# Fitting a helical minibinder to a strand surface bordered by charges

How can a small helical protein cover an exposed aromatic patch while also satisfying the polar and charged groups around it? That was the problem posed by this site on a DUF3868 domain-containing protein from Bacteroidales.

Target sequence: MRHLLLIMAIALLAVTSAHARKQSTTRNVRHATTALLQVGPSRDTIAVTDTAVRLSGYDKPLRATRESLFVTSSLDDTIRALRVKLDYYDMSGRRLHSRDVDITADIPPADTRCVDFKSWDTQKSFYYHLGPKPRRGTATPYKVEAHVVYVITDSR

Starting binder, 65 residues: QEESFLEDVTRFAELMLRNGLTPNREQTARFYLRYLERRADDNPRYRRLYEQLREVYRRLRRRRR

In silico complex, binder last:
């Protein structure tokens, strides 16, 4: 294993790609992580961690038909779409629903956008536990967890 | 998570100060302000951040005029 140089690269510290063939290695590393990106119409599908693309501030106002999230990117390329997994729980921790949503976006590098998507609760039987509470009625509070599955970026 | 969210809002405020307002950044700012305002009465950290972000936003709006 030539992890010696790749260890430097894996640490992201050894940015240098020191050998003449390192130019190729640097391109290959980009190529390996961005199989879709450099192609015209160039796209790249990237599985990301919560630190590279952060979701926060989930909200669903009463009577709203859509849910929203803030998406903050630390990527170098514009995000054009993302796939988000949403898991919904009652207040005791029992799962109510789970789904993936595909969201079209336009999130420049190092920037934040609010995105929205259709609500899972079409019959309005639930309310988001950190949102406004209904005055009356039988709606049940819920919690939600959201995770990025992958993003699609412009490569050029 | 609440800690991550508050950090993201703070970073966004710094981004606005550094790079100014664009139509899309102004829209994001208004979404953040609405989110924080709805929760400010119940959470002092949200109240504080709401007031800070609102002042940054207002200051940047005034500079355009």
């Amino acid at each position: 294993m030539r992890h010696l140089l790749l260890i430097m690269a894996i640490a992201l510290l050894a940015v240098t790609s020191a050998h003449a063939r390192k130019q190729s290695t640097t391109r290959n590393v980009r190529h390996a992580t961005t199989a879709l990106l450099q192609v015209g119409p160039s796209r790249d599908t990237i599985a990301v961690t919560d630190t590279a693309v952060r979701l926060s501030g989930y909200d669903k106002p009463l009577r709203a038909t859509r849910e929203s999230l803030f998406v903050t990117s630390s990527l170098d390329d514009t995000i054009r779409a993302l796939r988000v997994k949403l898991d919904y729980y009652d207040m005791s921790g029992r799962r109510l629903h789970s789904r993936d949503v595909d969201i079209t976006a336009d999130i420049p590098p190092a920037d934040t956008r609010c995105v929205d998507f259709k609500s899972w609760d079409t019959q309005k039987s639930f309310y988001y536990h950190l949102g406004p509470k209904p005055r009356r009625g039988t709606a049940t509070p819920y919690k939600v967890e959201a995770h990025v599955v992958y993003v699609i970026t412009d490569s050029r | 998570q609440e800690e991550s969210f508050l950090e993201d809002v703070t970073r966004f405020a710094e981004l606005m100060l550094r790079n100014g307002l664009t139509p899309n950044r102004e829209q994001t700012a208004r979404f953040y302000l609405r989110y924080l305002e709805r929760r400010a009465d119940d959470n002092p950290r949200y109240r504080r951040l709401y007031e800070q972000l609102r002042e940054v936003y207002r200051r940047l709006r005034r500079r355009r005029r």

The target's strands presented Phe70 and Cys114 among Ser56, Thr72, Thr112, Arg54 and Arg113, while its loops added the acids Asp59, Asp106 and Asp111. The binder met this surface with two helices and their connecting loop. Its Phe5, Phe31 and Tyr32 gathered on the target's Phe70, and several charged side chains formed salt bridges nearby.

Every complex was modeled, and every outcome was a prediction drawn from those models, with nothing measured. A script chose the mutations, and each variant was built on and compared with the current lead, the best design up to that point.

## 1. S4A, D8A and Y32F

Together, S4A, D8A and Y32F were predicted to boost binding. In the binder's first helix, the alanines gave up hydrogen bonds to the target's Arg54 and Ser56 and a salt bridge to Arg54. In its second helix, Phe32 rested on the target's Phe70 and Thr112, as tyrosine had. Binder Arg11 also reached target Thr72 and Ser74. Shedding a hydroxyl may have made the ring easier to bury, but no mutation was tested alone. This variant became the current lead.

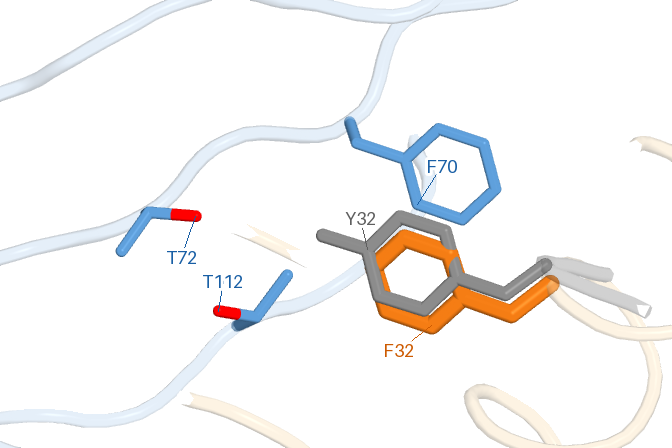
Y32F beside target Phe70, Thr72 and Thr112, with the old side chain gray, the new one orange and target residues blue. Throughout, dashed lines are the polar contacts of just the one model drawn; the text goes by what most predictions agree on, which may be fewer bonds.

## 2. F32W

F32W was expected to reduce affinity sharply. The binder's Phe32 had fitted against target Phe70 and Thr112, but with tryptophan the binder could not be placed reliably. The double ring was probably too large for that space, and phenylalanine stayed.

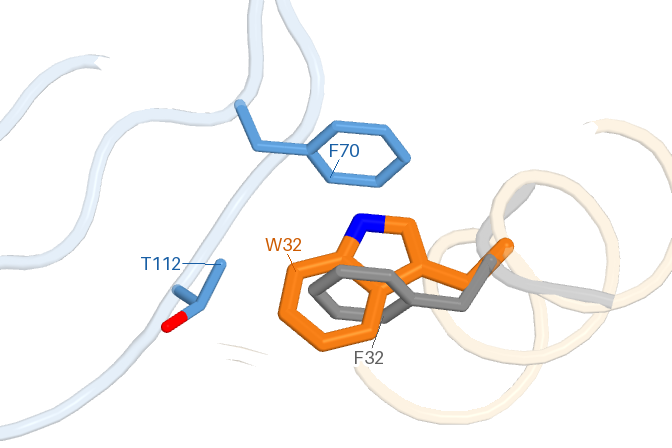
F32W overlaid on the earlier pose, with target Phe70 and Thr112.

## 3. L6F

L6F was predicted to be helpful. Neither residue at this first-helix position made a lasting contact with the target, so the contacts did not explain the gain. An effect on the binder's own packing was one possibility. The mutation was carried forward.

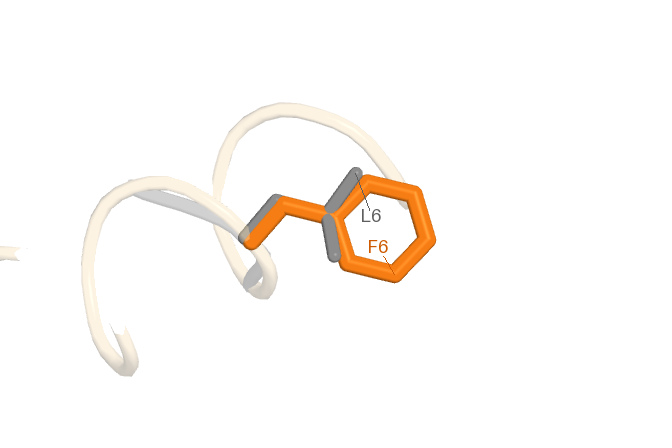
L6F, with no target residue near enough to draw.

## 4. F5Y and F31I

Pairing F5Y with F31I was predicted to diminish binding greatly. Binder Phe5 had covered target Ser56, Gly57 and Phe70, while binder Phe31 had lain against Phe70 and Cys114. No dependable complex emerged for the variant, which was dropped. A buried hydroxyl or a β-branched residue in the helix could have been responsible.

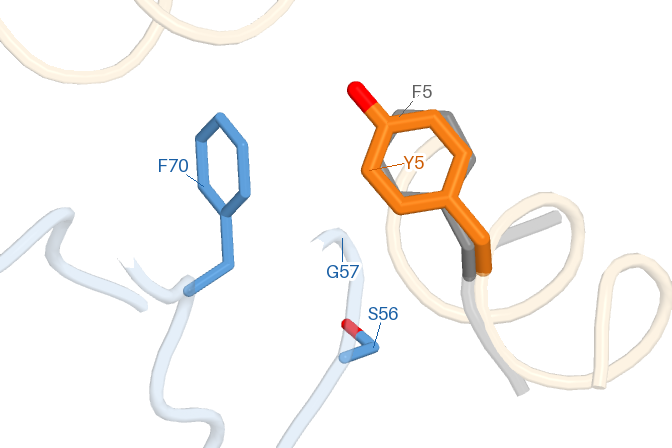
F5Y superimposed on the earlier pose, with target Ser56, Gly57 and Phe70.

## 5. F32A and R39N

F32A with R39N was predicted to be harmful. The binder's Ala32 still touched target Phe70 but no longer reached Thr112, and its Asn39 lost the salt bridge to target Asp59. Elsewhere in the binder, Asn24 and Thr28 gained contacts while Arg11 lost them. Poorer coverage of the strands was a plausible cause, though it could not be separated from the lost charge. The current lead stood.

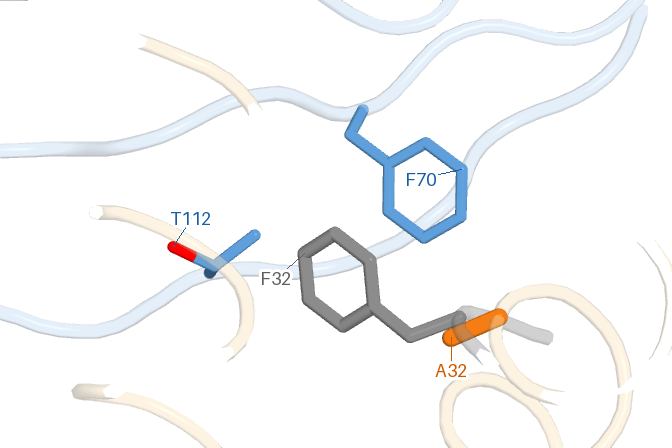
F32A next to target Phe70 and Thr112.

## 6. R25N and F31A

R25N and F31A, both in the second helix, were jointly expected to enhance affinity. Replacing the binder's Arg25 removed a salt bridge to target Asp111, but also a positive charge close to target Arg113. Binder Ala31, despite its size, still met target Phe70 and Cys114.

Meanwhile, the binder's Arg11 let go of target Thr72, Ser73 and Ser74, and its loop residue Asn24 gained hydrogen bonds to target Asp106 and Arg113. Less repulsion, less bulk or both may have let the loop settle closer. Both mutations entered the current lead.

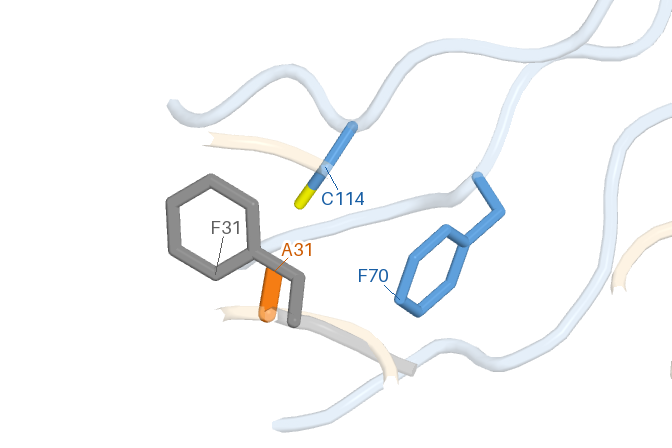
F31A with target Phe70 and Cys114.

## 7. N24D

N24D was predicted to leave binding about the same. The binder's Asp24 kept a backbone hydrogen bond to target Arg113 and formed a salt bridge with it, but now faced the like charge of target Asp106, and the pose shifted. Attraction and repulsion may have cancelled. Asparagine was retained.

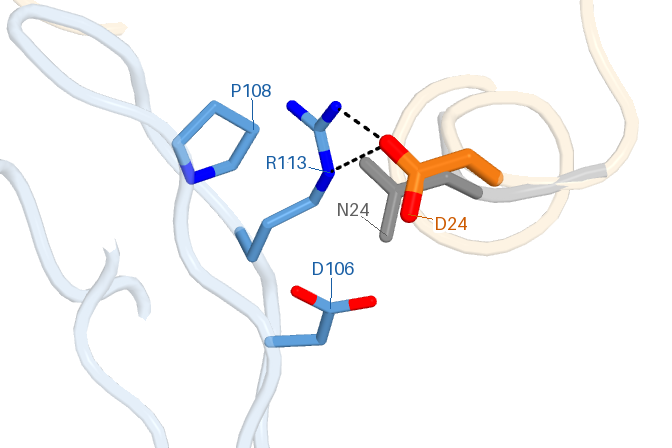
N24D among target Asp106, Pro108 and Arg113.

## 8. N24G

N24G was predicted to be harmless, though no improvement. Glycine lost the hydrogen bonds to target Asp106 yet preserved the one from its own backbone to target Arg113, while binder Phe12 settled onto target Thr112. This suggested that the loop's backbone mattered more here than its side chain. The current lead was unchanged.

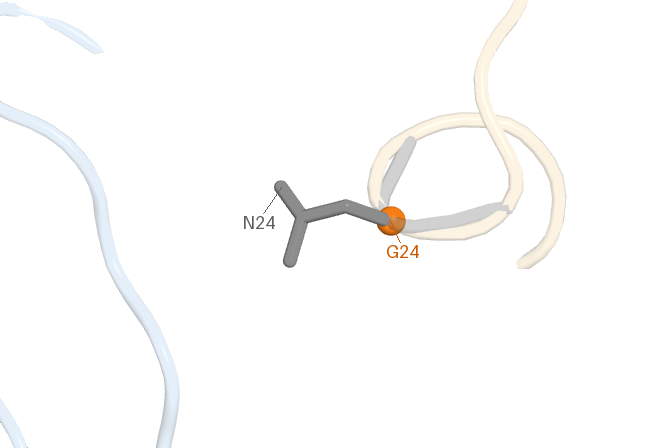
N24G with the old binder laid onto the new pose and no target residue close enough to draw.

## 9. R38K

R38K was expected to have little effect on affinity. Lysine maintained the second helix's salt bridge from position 38 to target Asp59, although the neighboring binder Arg39 lost its own. Either positive side chain apparently served, and the variant was not adopted.

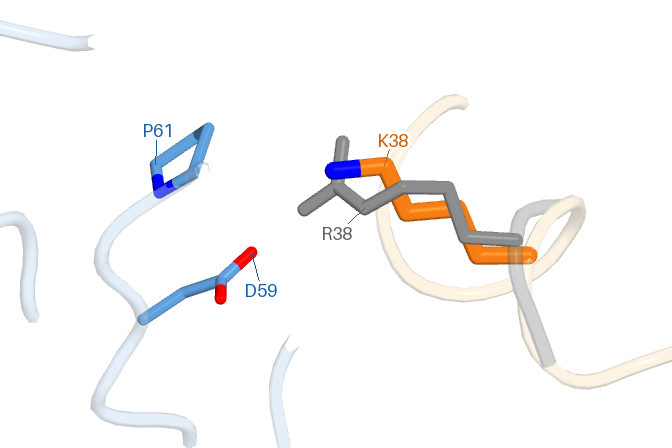
R38K near target Asp59 and Pro61.

## 10. R11K, N24H and R38N

The combination of R11K, N24H and R38N was predicted to be neutral. The binder's His24 lay against target Asp106, Pro108 and Arg113, hydrogen bonding to both charged residues. Its Lys11 made no persistent contact, and its Asn38 gave up the bridge to target Asp59. Either that bridge was dispensable or the histidine made up for it. The current lead remained.

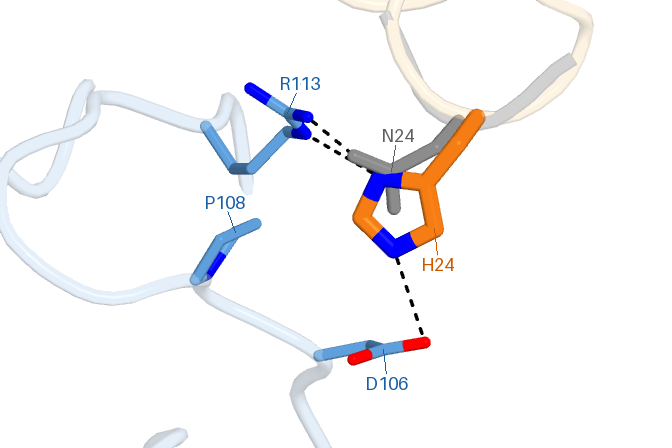
N24H with target Asp106, Pro108 and Arg113, the old binder overlaid on the new pose.

## 11. F5N, N25W and T28Y

F5N, N25W and T28Y together were predicted to be severely harmful, and the model found no convincing placement. Binder Asn25 had only grazed target Arg113, but binder Thr28 had nestled against Phe70, Arg113 and Cys114, hydrogen bonding to the Cys114 backbone. Crowding there, or losing the binder's Phe5 ring from target Phe70, could have disrupted the interface. All three were discarded.

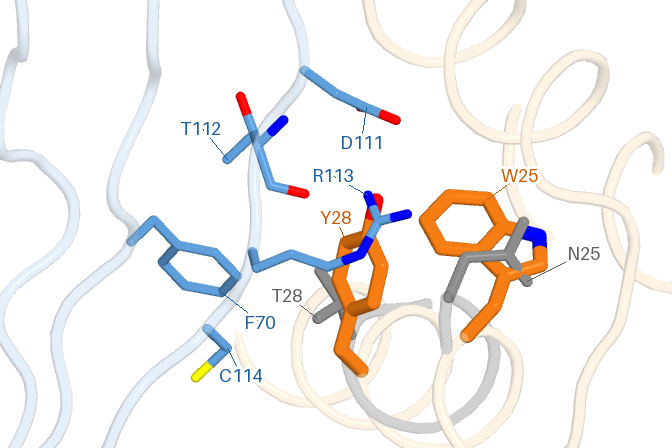
T28Y and N25W laid onto the earlier pose, with target Phe70, Asp111, Thr112, Arg113 and Cys114.

## 12. F12K

F12K was predicted to diminish binding steeply. In the first helix, the binder's Phe12 had merely brushed the target. Lysine added a salt bridge to target Asp111 and a hydrogen bond to the Thr112 backbone, but brought positive charge near Arg113. The binder's Asn24 and Thr28 also lost backbone-mediated hydrogen bonds to target Asp106, Arg113 and Cys114. The new salt bridge seemingly could not pay for that disturbance, and Phe12 stayed.

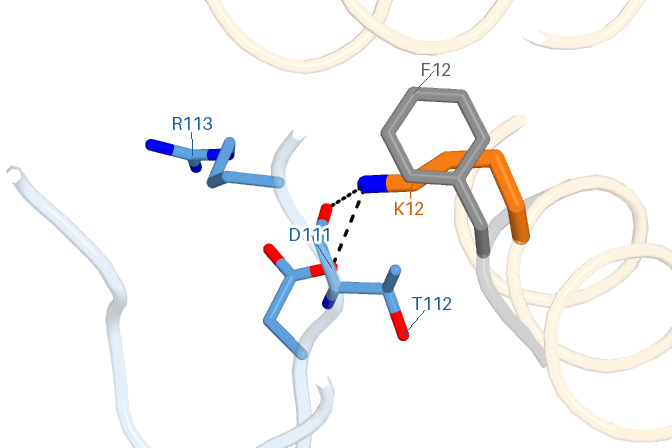
F12K beside target Asp111, Thr112 and Arg113.

## 13. F12Y, F32G and R38K

With F12Y, F32G and R38K, the mutations were expected to reduce affinity. Binder Tyr12 leaned on target Thr112, and binder Lys38 kept the bridge to Asp59. However, the binder's Gly32 scarcely reached target Phe70, and its Ala31 lost that contact too. Since R38K alone had been neutral, suspicion fell on the other two, especially glycine, which offers little packing and tends to destabilize helices. The variant was set aside.

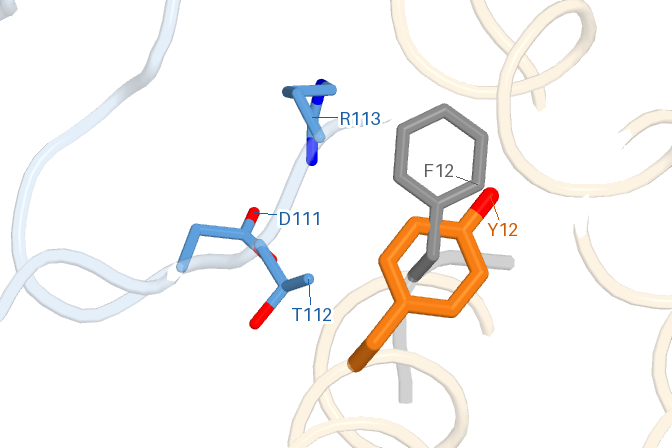
F12Y with target Asp111, Thr112 and Arg113.

## 14. R11G, Y35F and R39L

R11G, Y35F and R39L were predicted neither to boost nor to diminish binding overall. Binder Phe35 stayed on target Gly57 and Asp59 but left Phe70. The binder's Gly11 and Leu39 made no sustained contacts, the latter surrendering a salt bridge to target Asp59. New packing by binder Phe12 and Arg38 may have offset the losses. None was carried forward.

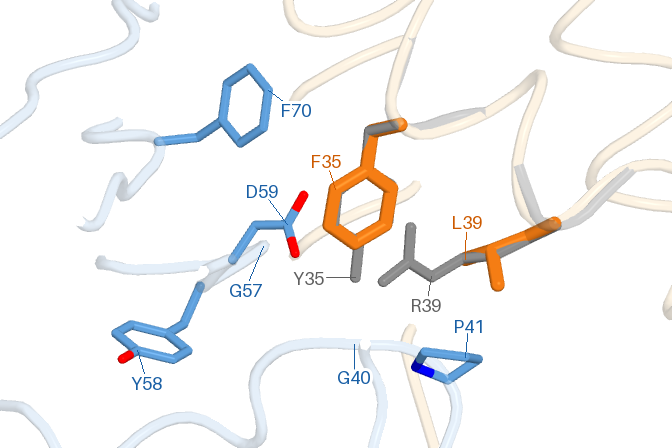
Y35F and R39L near target Gly57, Tyr58, Asp59 and Phe70, with the old binder placed on the new pose.

## 15. A8L, T28V and F32K

A8L, T28V and F32K were expected to reduce affinity drastically, leaving no trustworthy pose. Binder Ala8 had sat against target Thr112, where leucine might not fit. Valine lacked the hydroxyl of binder Thr28, which had bonded to the target's Cys114 backbone, and lysine put a charge where a ring had covered target Phe70. Any of these could have contributed, and the current lead was kept.

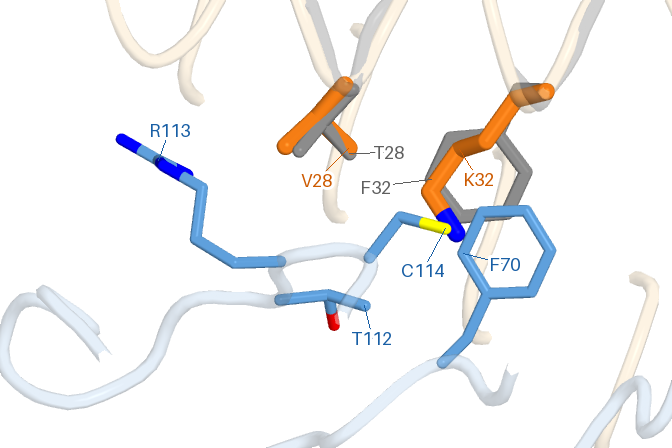
T28V and F32K overlaid on the earlier pose, with target Phe70, Thr112, Arg113 and Cys114.

## 16. R11W and N24D

For R11W with N24D, predicted affinity was essentially unchanged. Binder Trp11 hydrogen bonded to the backbone of target Ala110, a residue that arginine had only skimmed. Binder Asp24 again combined attraction to target Arg113 with repulsion from Asp106. The added bond brought no evident benefit, and the variant was not retained.

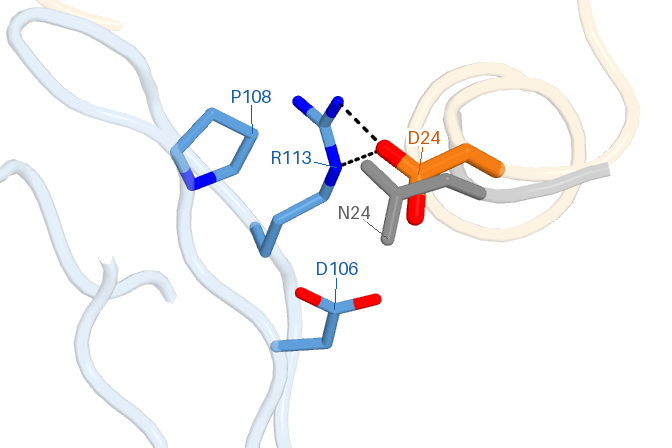
N24D alongside target Asp106, Pro108 and Arg113.

## What this target wanted from a binder

The best design was variant 6, carrying S4A, L6F, D8A, R25N, F31A and Y32F. It was predicted to bind far better than the starting design, and its interface was modeled with confidence.

Final sequence: QEEAFFEAVTRFAELMLRNGLTPNNEQTARAFLRYLERRADDNPRYRRLYEQLREVYRRLRRRRR

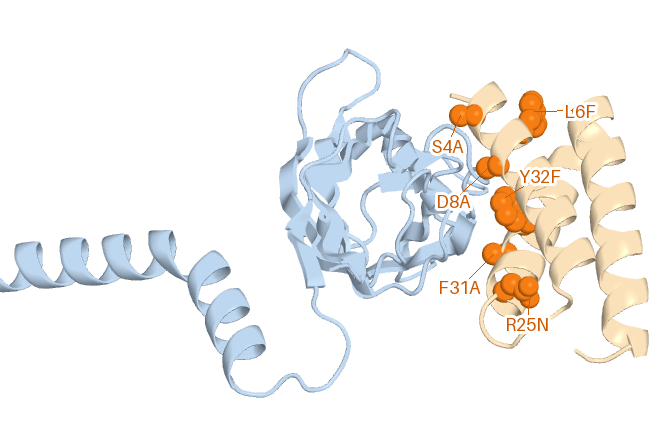
The whole final complex, with the target pale blue, the binder pale orange and side chains that differ from the start as orange spheres.

The predictions favored a closely fitted, uncharged cluster around the target's Phe70, built from the binder's Phe5, Thr28, Ala31, Phe32 and Tyr35. Phenylalanine was the best residue tried at position 32, alanine sufficed at 31, and either tyrosine or phenylalanine served at 35. The ring at 5, the small side chain at 8 and the hydrogen-bonding threonine at 28 appeared worth keeping, although they were only changed in combinations. Phenylalanine was also favored at 6, without any steady target contact.

The edges were more forgiving. Binder position 24 accepted asparagine, aspartate, glycine or histidine, each keeping a backbone hydrogen bond to target Arg113. Position 11 tolerated varied residues, and one positive charge at 38 or 39 seemed enough opposite target Asp59.

The models disfavored tryptophan at binder position 32, combinations that made it tiny or charged, and lysine at 12, close to the target's Arg113. Overall, they favored a good fit over the strands and intact backbone hydrogen bonds above additional salt bridges.